Designing a nanobody against Escherichia coli ImpC

This site on the Escherichia coli protein ImpC poses a mixed chemical problem. Nonpolar side chains from strands and helices lie beside acidic glutamates, so a binder must cover a greasy surface without stranding charged groups away from water or hydrogen-bond partners. Every structure and binding outcome described here is computed rather than measured.

The target sequence is: MIRIEILFDRQSTKNLKSGTLQALQNEIEQRLKPHYPEIWLRIDQGSAPSVSVTGARNDKDKERILSLLEEIWQDDSWLPAA

The starting nanobody is: QVQLVETGGGLVQPGGSLRLSCTASGFNSSHYFMNWVRQAPGKGLEWLSGILGIFGFTSYADSVKGRFTISRDNAKNTLYLQMNSLQPDDTAVYFCARSKELRPSEDPGDFDYWGQGTQVTVSS

A model of the two together, with the target as the first chain:
Amino acid sequence: MIRIEILFDRQSTKNLKSGTLQALQNEIEQRLKPHYPEIWLRIDQGSAPSVSVTGARNDKDKERILSLLEEIWQDDSWLPAA
Amino acid sequence: QVQLVETGGGLVQPGGSLRLSCTASGFNSSHYFMNWVRQAPGKGLEWLSGILGIFGFTSYADSVKGRFTISRDNAKNTLYLQMNSLQPDDTAVYFCARSKELRPSEDPGDFDYWGQGTQVTVSS
């Protein structure tokens, strides 16, 4: 089971629109489920920013997941409407 | 092969500005916490700032907040350190380094690859 945890700190969230983290969670789940049907995903706030990806089969699979996260973040079509 | 190459160092007068660059090769630097660290003459390593490209996470040492800005250009696989309001005690060799983990760390032992460093000298 792939486990992904993304923690945003106060600095990382101060310019985000309301609902952005929930929209991010929805988008990541939609994009990953076809490839990883049994994923655990947590997006939350913490004292320091971090990304954790565990349970991947190997380093190349971990890099594919990180690449997908990067694509999602750079594509703003999933962001909440203003 | 993982390599980090710093450029942009030089001599600058107090109050001046410089922008350092660190070009990565052999890996996608946006997938790692990338860091700037400096070493002043006769001193230990001092962590300054770090960035994770995926979500634009940034972190700064209190000593440089407001004066230094970390950024990156994904297309060039390059990270930058914009340094403003430089003073003589900013004189150091500046290094970029890659974290082993995807979280901030100020401990140089948590970095697995380093550049050669670039000298910044602030003097009138």
């Amino acid at each position: 089971m792939i486990r992904i945890e993304i923690l945003f700190d106060r600095q990382s969230t101060k310019n985000l629109k309301s609902g952005t983290l929930q929209a991010l969670q929805n988008e990541i789940e939609q994009r990953l489920k076809p490839h990883y049907p049994e994923i655990w995903l947590r997006i939350d706030q913490g004292s320091a920013p971090s990304v954790s990806v565990t349970g991947a089969r190997n380093d190349k699979d971990k890099e594919r997941i990180l690449s997908l996260l990067e694509e999602i973040w750079q594509d703003d079509s999933w962001l909440p409407a203003a | 092969q993982v390599q980090l190459v710093e450029t942009g160092g030089g001599l600058v007068q107090p109050g001046g500005s410089l922008r350092l660059s660190c070009t990565a090769s052999g890996f996608n630097s946006s997938h790692y916490f990338m860091n700037w660290v400096r070493q002043a003459p006769g001193k230990g390593l001092e962590w300054l700032s770090g960035i994770l490209g995926i979500f634009g996470f940034t972190s700064y040492a209190d000593s440089v907040k407001g004066r230094f800005t970390i950024s990156r250009d994904n297309a060039k696989n390059t990270l930058y350190l914009q340094m403003n309001s430089l003073q003589p005690d900013d004189t150091a060799v500046y290094f970029c380094a890659r974290s082993k983990e995807l979280r901030p760390s100020e401990d140089p032992g948590d970095f697995d690859y380093w550049g050669q460093g670039t000298q910044v000298t602030v003097s009138s």

Numbering runs sequentially along each chain, not by an antibody scheme, and all mutations are in the binder. Of its three binding loops, CDR1 uses S30 and H31 to hydrogen-bond to the target's acidic helix. CDR2 lays L52, I54, F55 and F57 across the nonpolar patch, while CDR3 sets L102 and P104 against target V51 and P49. Each candidate is made from, and compared with, the best design so far, called the template.

1. I54Y+F55V changes the isoleucine touching target L66, L69 and E70 and the phenylalanine touching target I6, F8, V51 and W73. The candidate is a far poorer predicted binder, with no reliable pose. Enlarging one side chain while shrinking its neighbor probably spoils their joint fit.

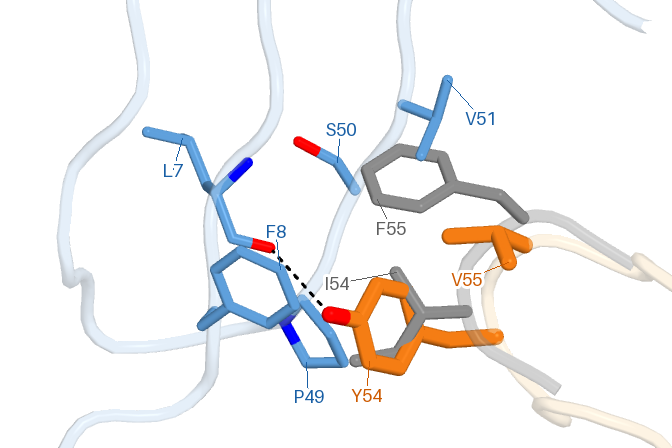
I54Y+F55V near target F8, P49 and V51, with the old binder superposed on the new pose, old side chains gray, new ones orange and target residues blue. Each close-up shows one of several predicted models, with close polar atoms joined by dashes; the discussion ignores those that don't recur across predictions.

2. H31P+R103F replaces a histidine that hydrogen-bonds to target E63 and E70 and an arginine that grazes target S50. The pair is computed to be strongly unfavorable, leaving the binder's placement uncertain. Proline cannot donate those hydrogen bonds and may distort the loop, though either mutation could be responsible.

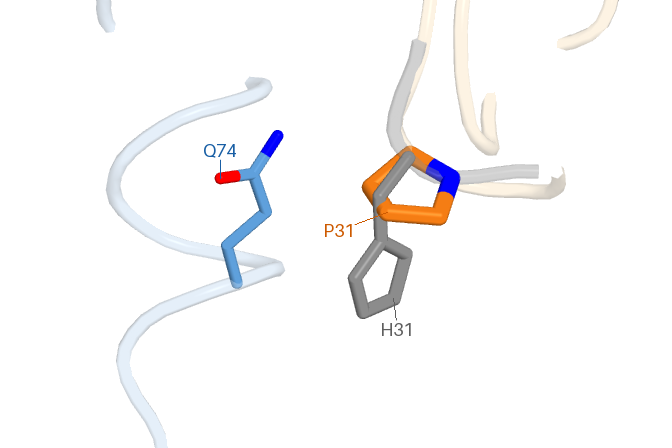
H31P and target Q74, with the old binder overlaid on the new pose.

3. I54V+P104F trims the residue against target L66, L69 and E70 and enlarges the one on target P49. Predicted binding is about unchanged, so the template stays. V54 loses target L66, while F104 reaches target A48 and makes a backbone hydrogen bond to P49. Loss and gain may cancel.

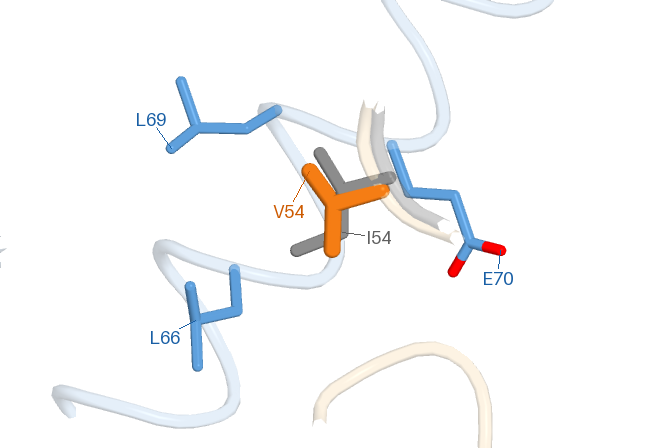
I54V beside target L66, L69 and E70.

4. H31L+Y32S exchanges the histidine bonded to target E63 and E70 and a tyrosine that brushes E63. This is a better predicted binder and becomes the template. L31 rests on target L66, S67 and E70, while S32 has no lasting contact. Binder F55 also gains target L24, and binder P104 gains target A48. Nonpolar packing may compensate for the lost hydrogen bonds.

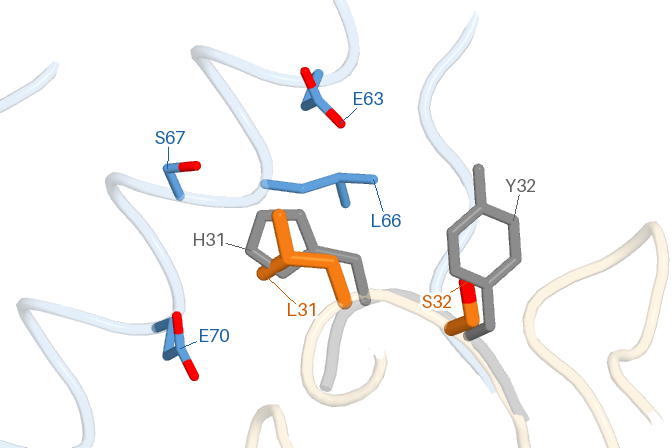
H31L+Y32S with target E63, L66, S67 and E70.

5. F55M+F57Y alters two rings, the first contacting target I6, F8, L24, V51 and W73, the second target I6, F8, S12, P49 and S50. The result is a much poorer predicted binder without a dependable pose. A flexible methionine may fill the space less well, or the tyrosine hydroxyl may be costly to bury.

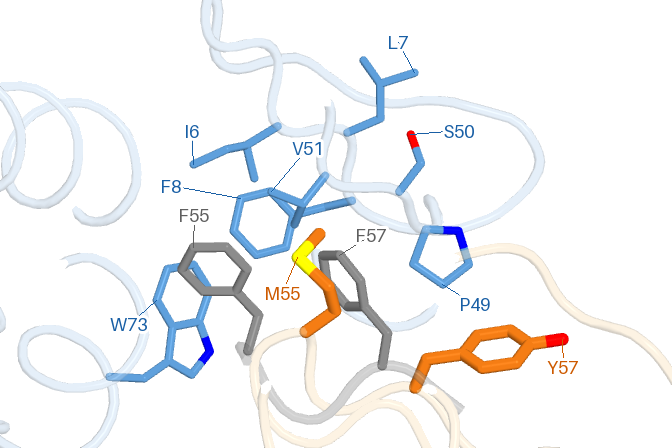
F55M+F57Y among target I6, F8, P49, V51 and W73.

6. I54Y+F55E+F57T changes three residues covering the target's patch from L66 and L69 across to F8 and P49. The combination is computed to be highly unfavorable, and no clear arrangement emerges. Burying a glutamate's charge among nonpolar groups is one likely cost, and losing both phenylalanines is another.

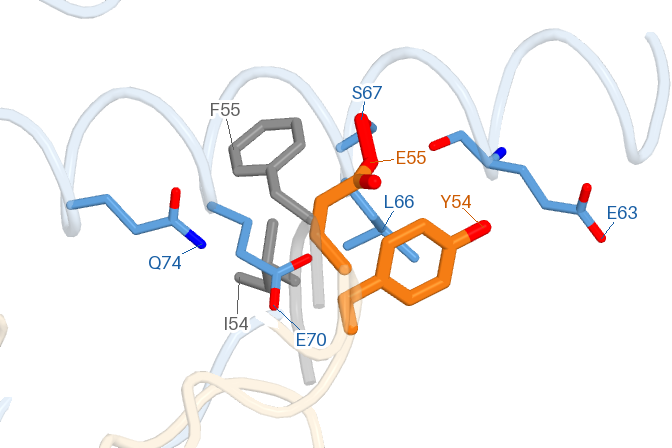
F55E and I54Y near target E63, L66 and E70, with the old binder superposed on the new pose.

7. L31N+I54H swaps the leucine on target L66, S67 and E70 and the isoleucine on target L66, L69 and E70. This candidate is a far poorer predicted binder whose position is unresolved. Two polar side chains probably cover the target's leucines less well than hydrocarbon does.

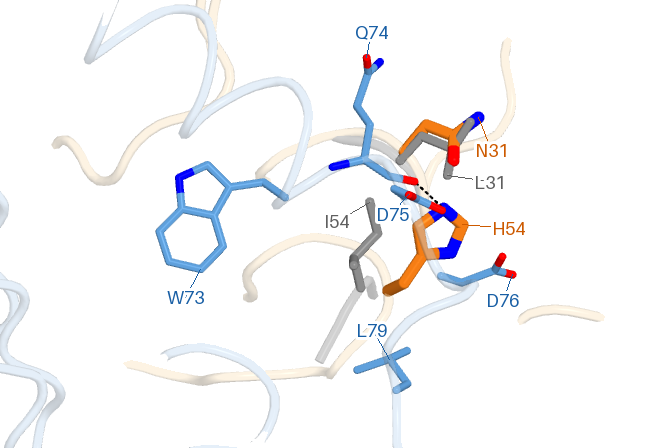
L31N+I54H near target W73, Q74 and D75, with the old binder overlaid on the new pose.

8. F55W+L102S enlarges the ring among target I6, F8 and W73 and shortens a leucine that touches target L66 and V51, hydrogen-bonding to the latter through its backbone. Together they are computed to be very unfavorable, with no trustworthy pose. Tryptophan may not fit, and serine could keep the backbone bond but offers little packing.

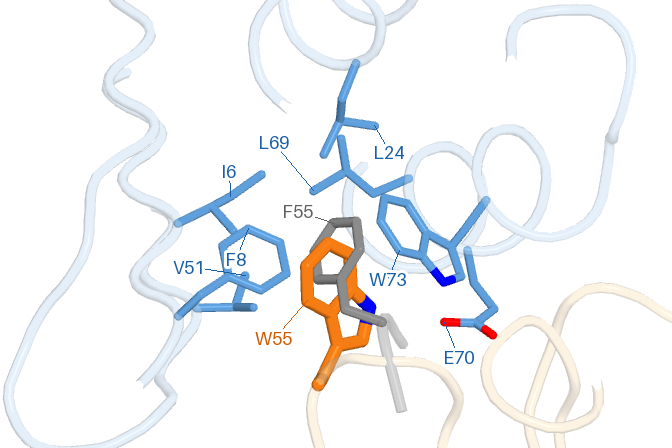
F55W among target I6, F8, L24, V51 and W73.

9. F55T+G56W+P104F replaces that same ring, a glycine skimming target W73, and the proline on target A48 and P49. A much poorer predicted binder results, and its contacts cannot be assigned. Since candidate 3 tolerates P104F, suspicion falls on the lost ring or the bulk replacing glycine.

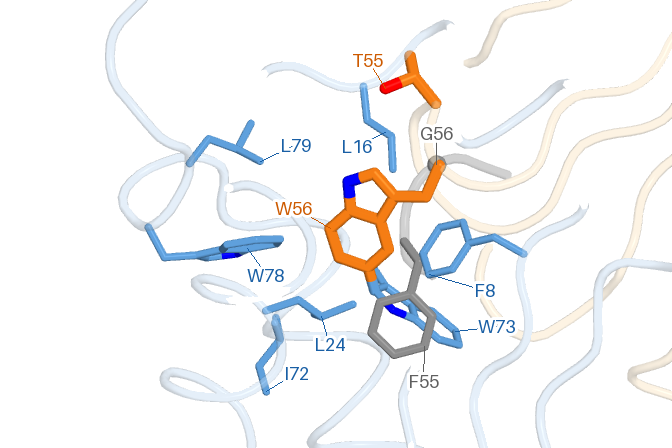
F55T and G56W near target F8, L24 and W73, with the old binder superposed on the new pose.

10. L31H+S32Y+F33W changes the leucine on target L66, S67 and E70 and two residues lacking stable contacts. The set is computed to be roughly neutral and is not kept. H31 regains its bonds to target E63 and E70, W33 meets target P49, and binder R103 forms a salt bridge with target E5. However, binder F55 loses target F8 and L24, which may offset these gains.

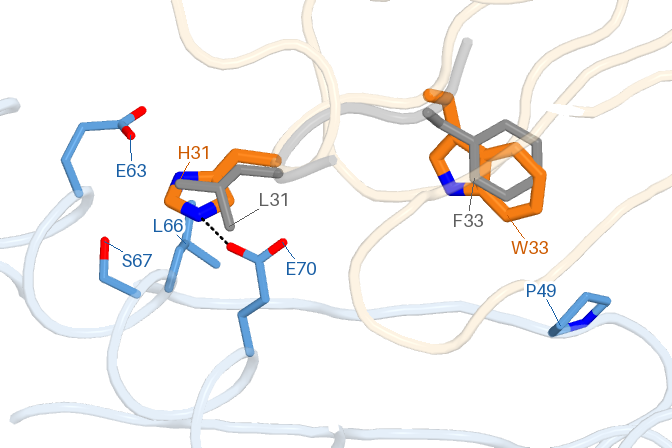
L31H and F33W with target P49, E63, L66 and E70.

11. I54F+F55L+P104I alters the residues against target L66 and L69, target F8 and W73, and target A48 and P49, respectively. It is a far poorer predicted binder, with no settled pose. All three replacements are nonpolar, which suggests that shape matters here as well as hydrophobicity.

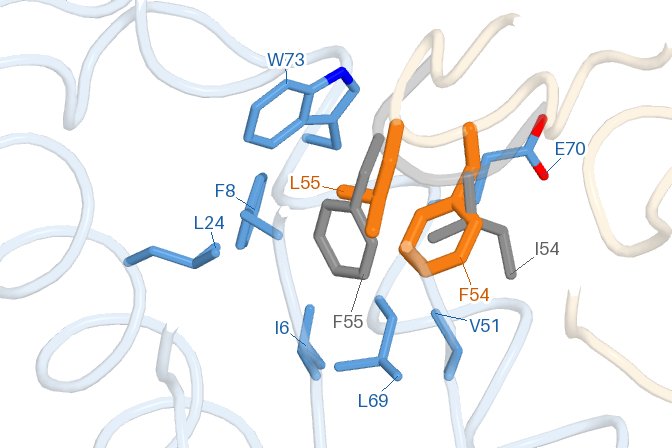
I54F and F55L among target F8, V51, L69 and W73.

12. L31H+T58I replaces the leucine on target L66, S67 and E70 and a threonine lightly touching target Q11 and P49. The pair is computed to be slightly favorable and is carried forward. H31 again hydrogen-bonds to target E63 and E70, while I58 makes no persistent contact. Pairing the glutamates may help, but the two mutations' effects are not separated.

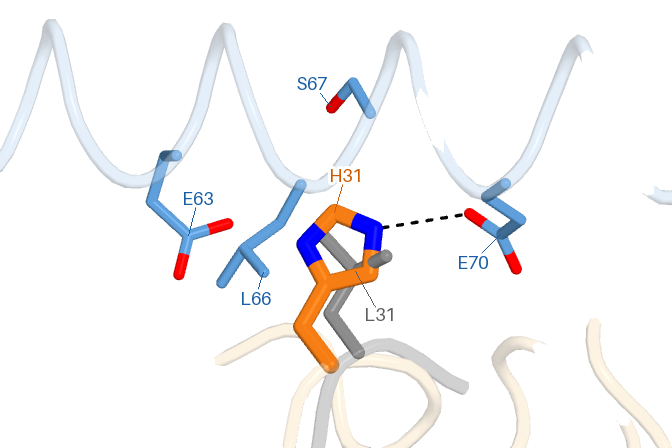
L31H beside target E63, L66, S67 and E70.

13. S32Y+I58T+G109S changes three residues with no steady hold on the target. The candidate is a poorer predicted binder, even though Y32 hydrogen-bonds to target E63 and T58 to target Q11. These contacts do not explain the decline, and they show that extra hydrogen bonds need not improve a prediction.

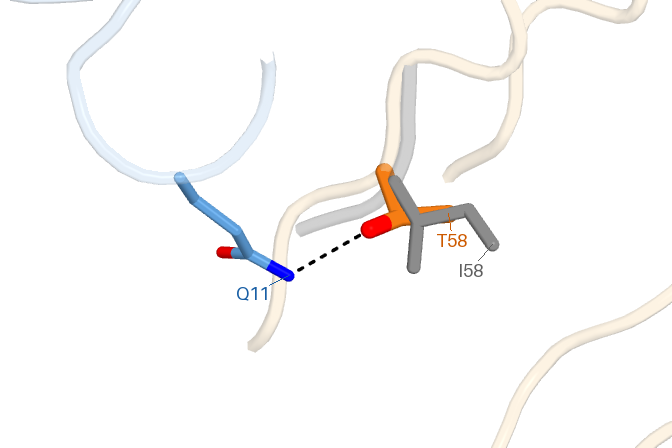
I58T beside target Q11.

14. S29F+I58T+S99G also replaces three residues without stable target contacts. It is computed to be strongly unfavorable, and the binder cannot be placed with confidence. An indirect effect on loop shape is possible, but the contacts offer no explanation.

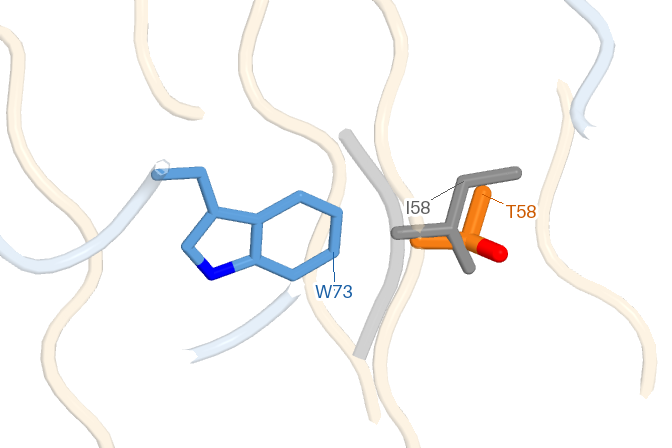
I58T and target W73, with the old binder overlaid on the new pose.

15. F55I+S59Y+L102M changes the ring in the nonpolar patch, a serine grazing target P49, and the leucine on target V51 and L66. This much poorer predicted binder adopts a different pose. I55 touches target F8, L24, W73 and W78, while M102 loses the backbone bond and moves to target E70, W73 and Q74. The original side chains probably help set the binder's orientation.

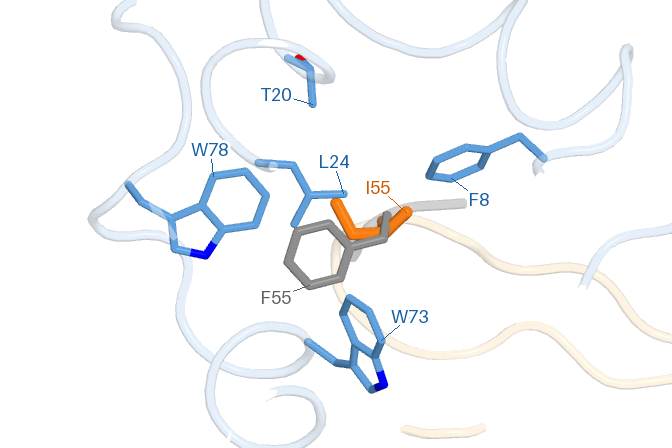
F55I near target F8, L24, W73 and W78, with the old binder superposed on the new pose.

16. S29F+S32Y+S99G replaces three serines, none in lasting contact with the target. The candidate is a better predicted binder and becomes the template. F29 and G99 make no steady contact and Y32 only brushes target E63, but binder F57 gains target I6 and V51, perhaps because the loops settle differently. Candidate 14 shares S29F+S99G, so their effect seems to depend on binder positions 32 and 58, singly or together.

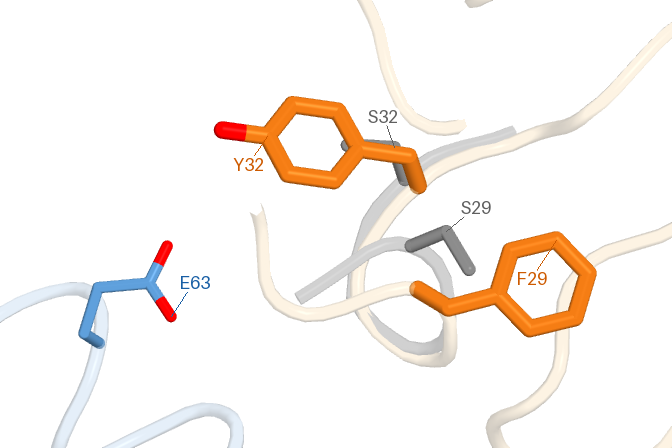
S29F and S32Y with target E63.

17. R103D+P104V changes the residues now resting on target S50 and P49. The pair is computed to be highly unfavorable. V104 touches both, but D103 disengages, and binder L52 and I54 lose target V51 and L66, respectively. Binder E101 forms a salt bridge with target K62 yet also approaches target E63. Like-charge repulsion and looser packing are plausible costs.

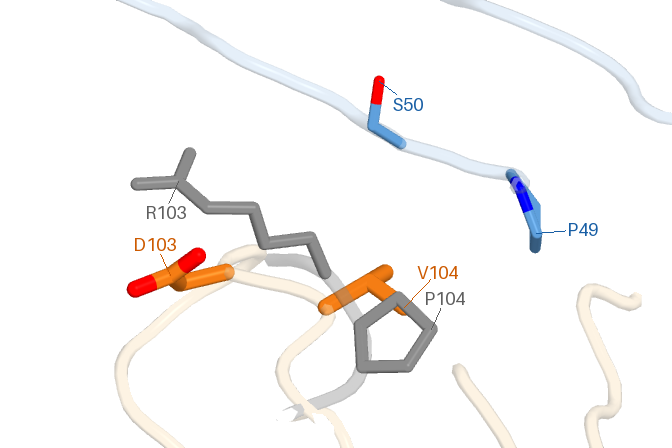
R103D+P104V beside target P49 and S50.

18. S30H+I54L+L102Y alters the serine bonded to target E70, the isoleucine on target L66, L69 and E70, and the leucine paired with target V51. It is a far poorer predicted binder, lacking a reliable pose. The larger rings may crowd the interface, or leucine's different branching may suit the helix less well.

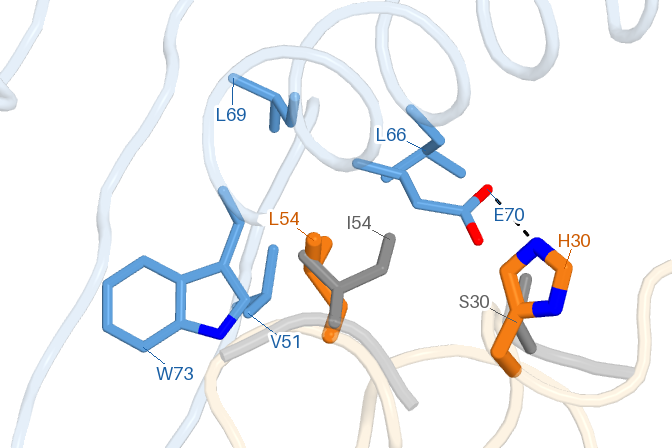
S30H and I54L near target L66, L69 and E70.

The best design overall is candidate 16: QVQLVETGGGLVQPGGSLRLSCTASGFNFSHYFMNWVRQAPGKGLEWLSGILGIFGFISYADSVKGRFTISRDNAKNTLYLQMNSLQPDDTAVYFCARGKELRPSEDPGDFDYWGQGTQVTVSS

It differs from the start by S29F+T58I+S99G, since positions 31 and 32 have returned to their original residues. It is a far better predicted binder than the start, although confidence in its modelled interface is only moderate. None of the three new residues steadily touches the target, so their benefit is presumably indirect.

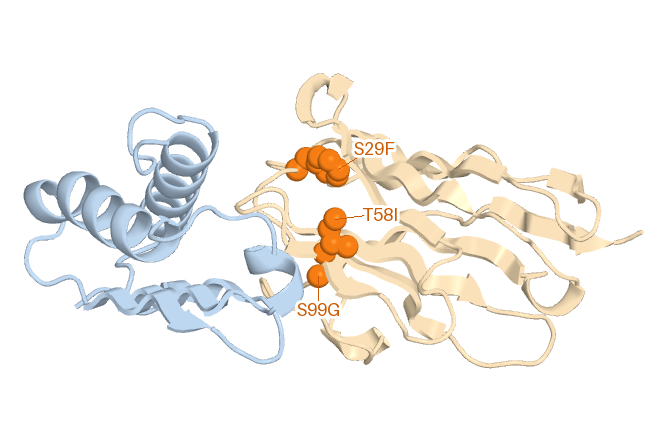
The final complex, with the target pale blue, the binder pale orange and side chains that differ from the start as orange spheres.

For this target, the predictions favor a closely fitted nonpolar center in CDR2. That means phenylalanine at binder position 55 against target I6, F8, L24, V51, L69 and W73, a second phenylalanine at 57 reaching target F8 and P49, and a compact beta-branched residue at 54 against the helix. Binder L52 and L102 cover target V51, with L102 adding a backbone hydrogen bond. At the acidic edge, binder S30 and H31 supply hydrogen bonds, although leucine can serve at 31. Binder R103 and P104 rest on target S50 and P49, and phenylalanine at 104 is tolerated in one combination.

The predictions disfavor combinations that put polar or bulky residues at binder position 54, replace L102, or make CDR3 more acidic. Every candidate that replaces F55 is a far poorer predicted binder, though none changes it alone. The favored approach is to preserve this center and vary the surrounding loop residues, judging each combination as a whole.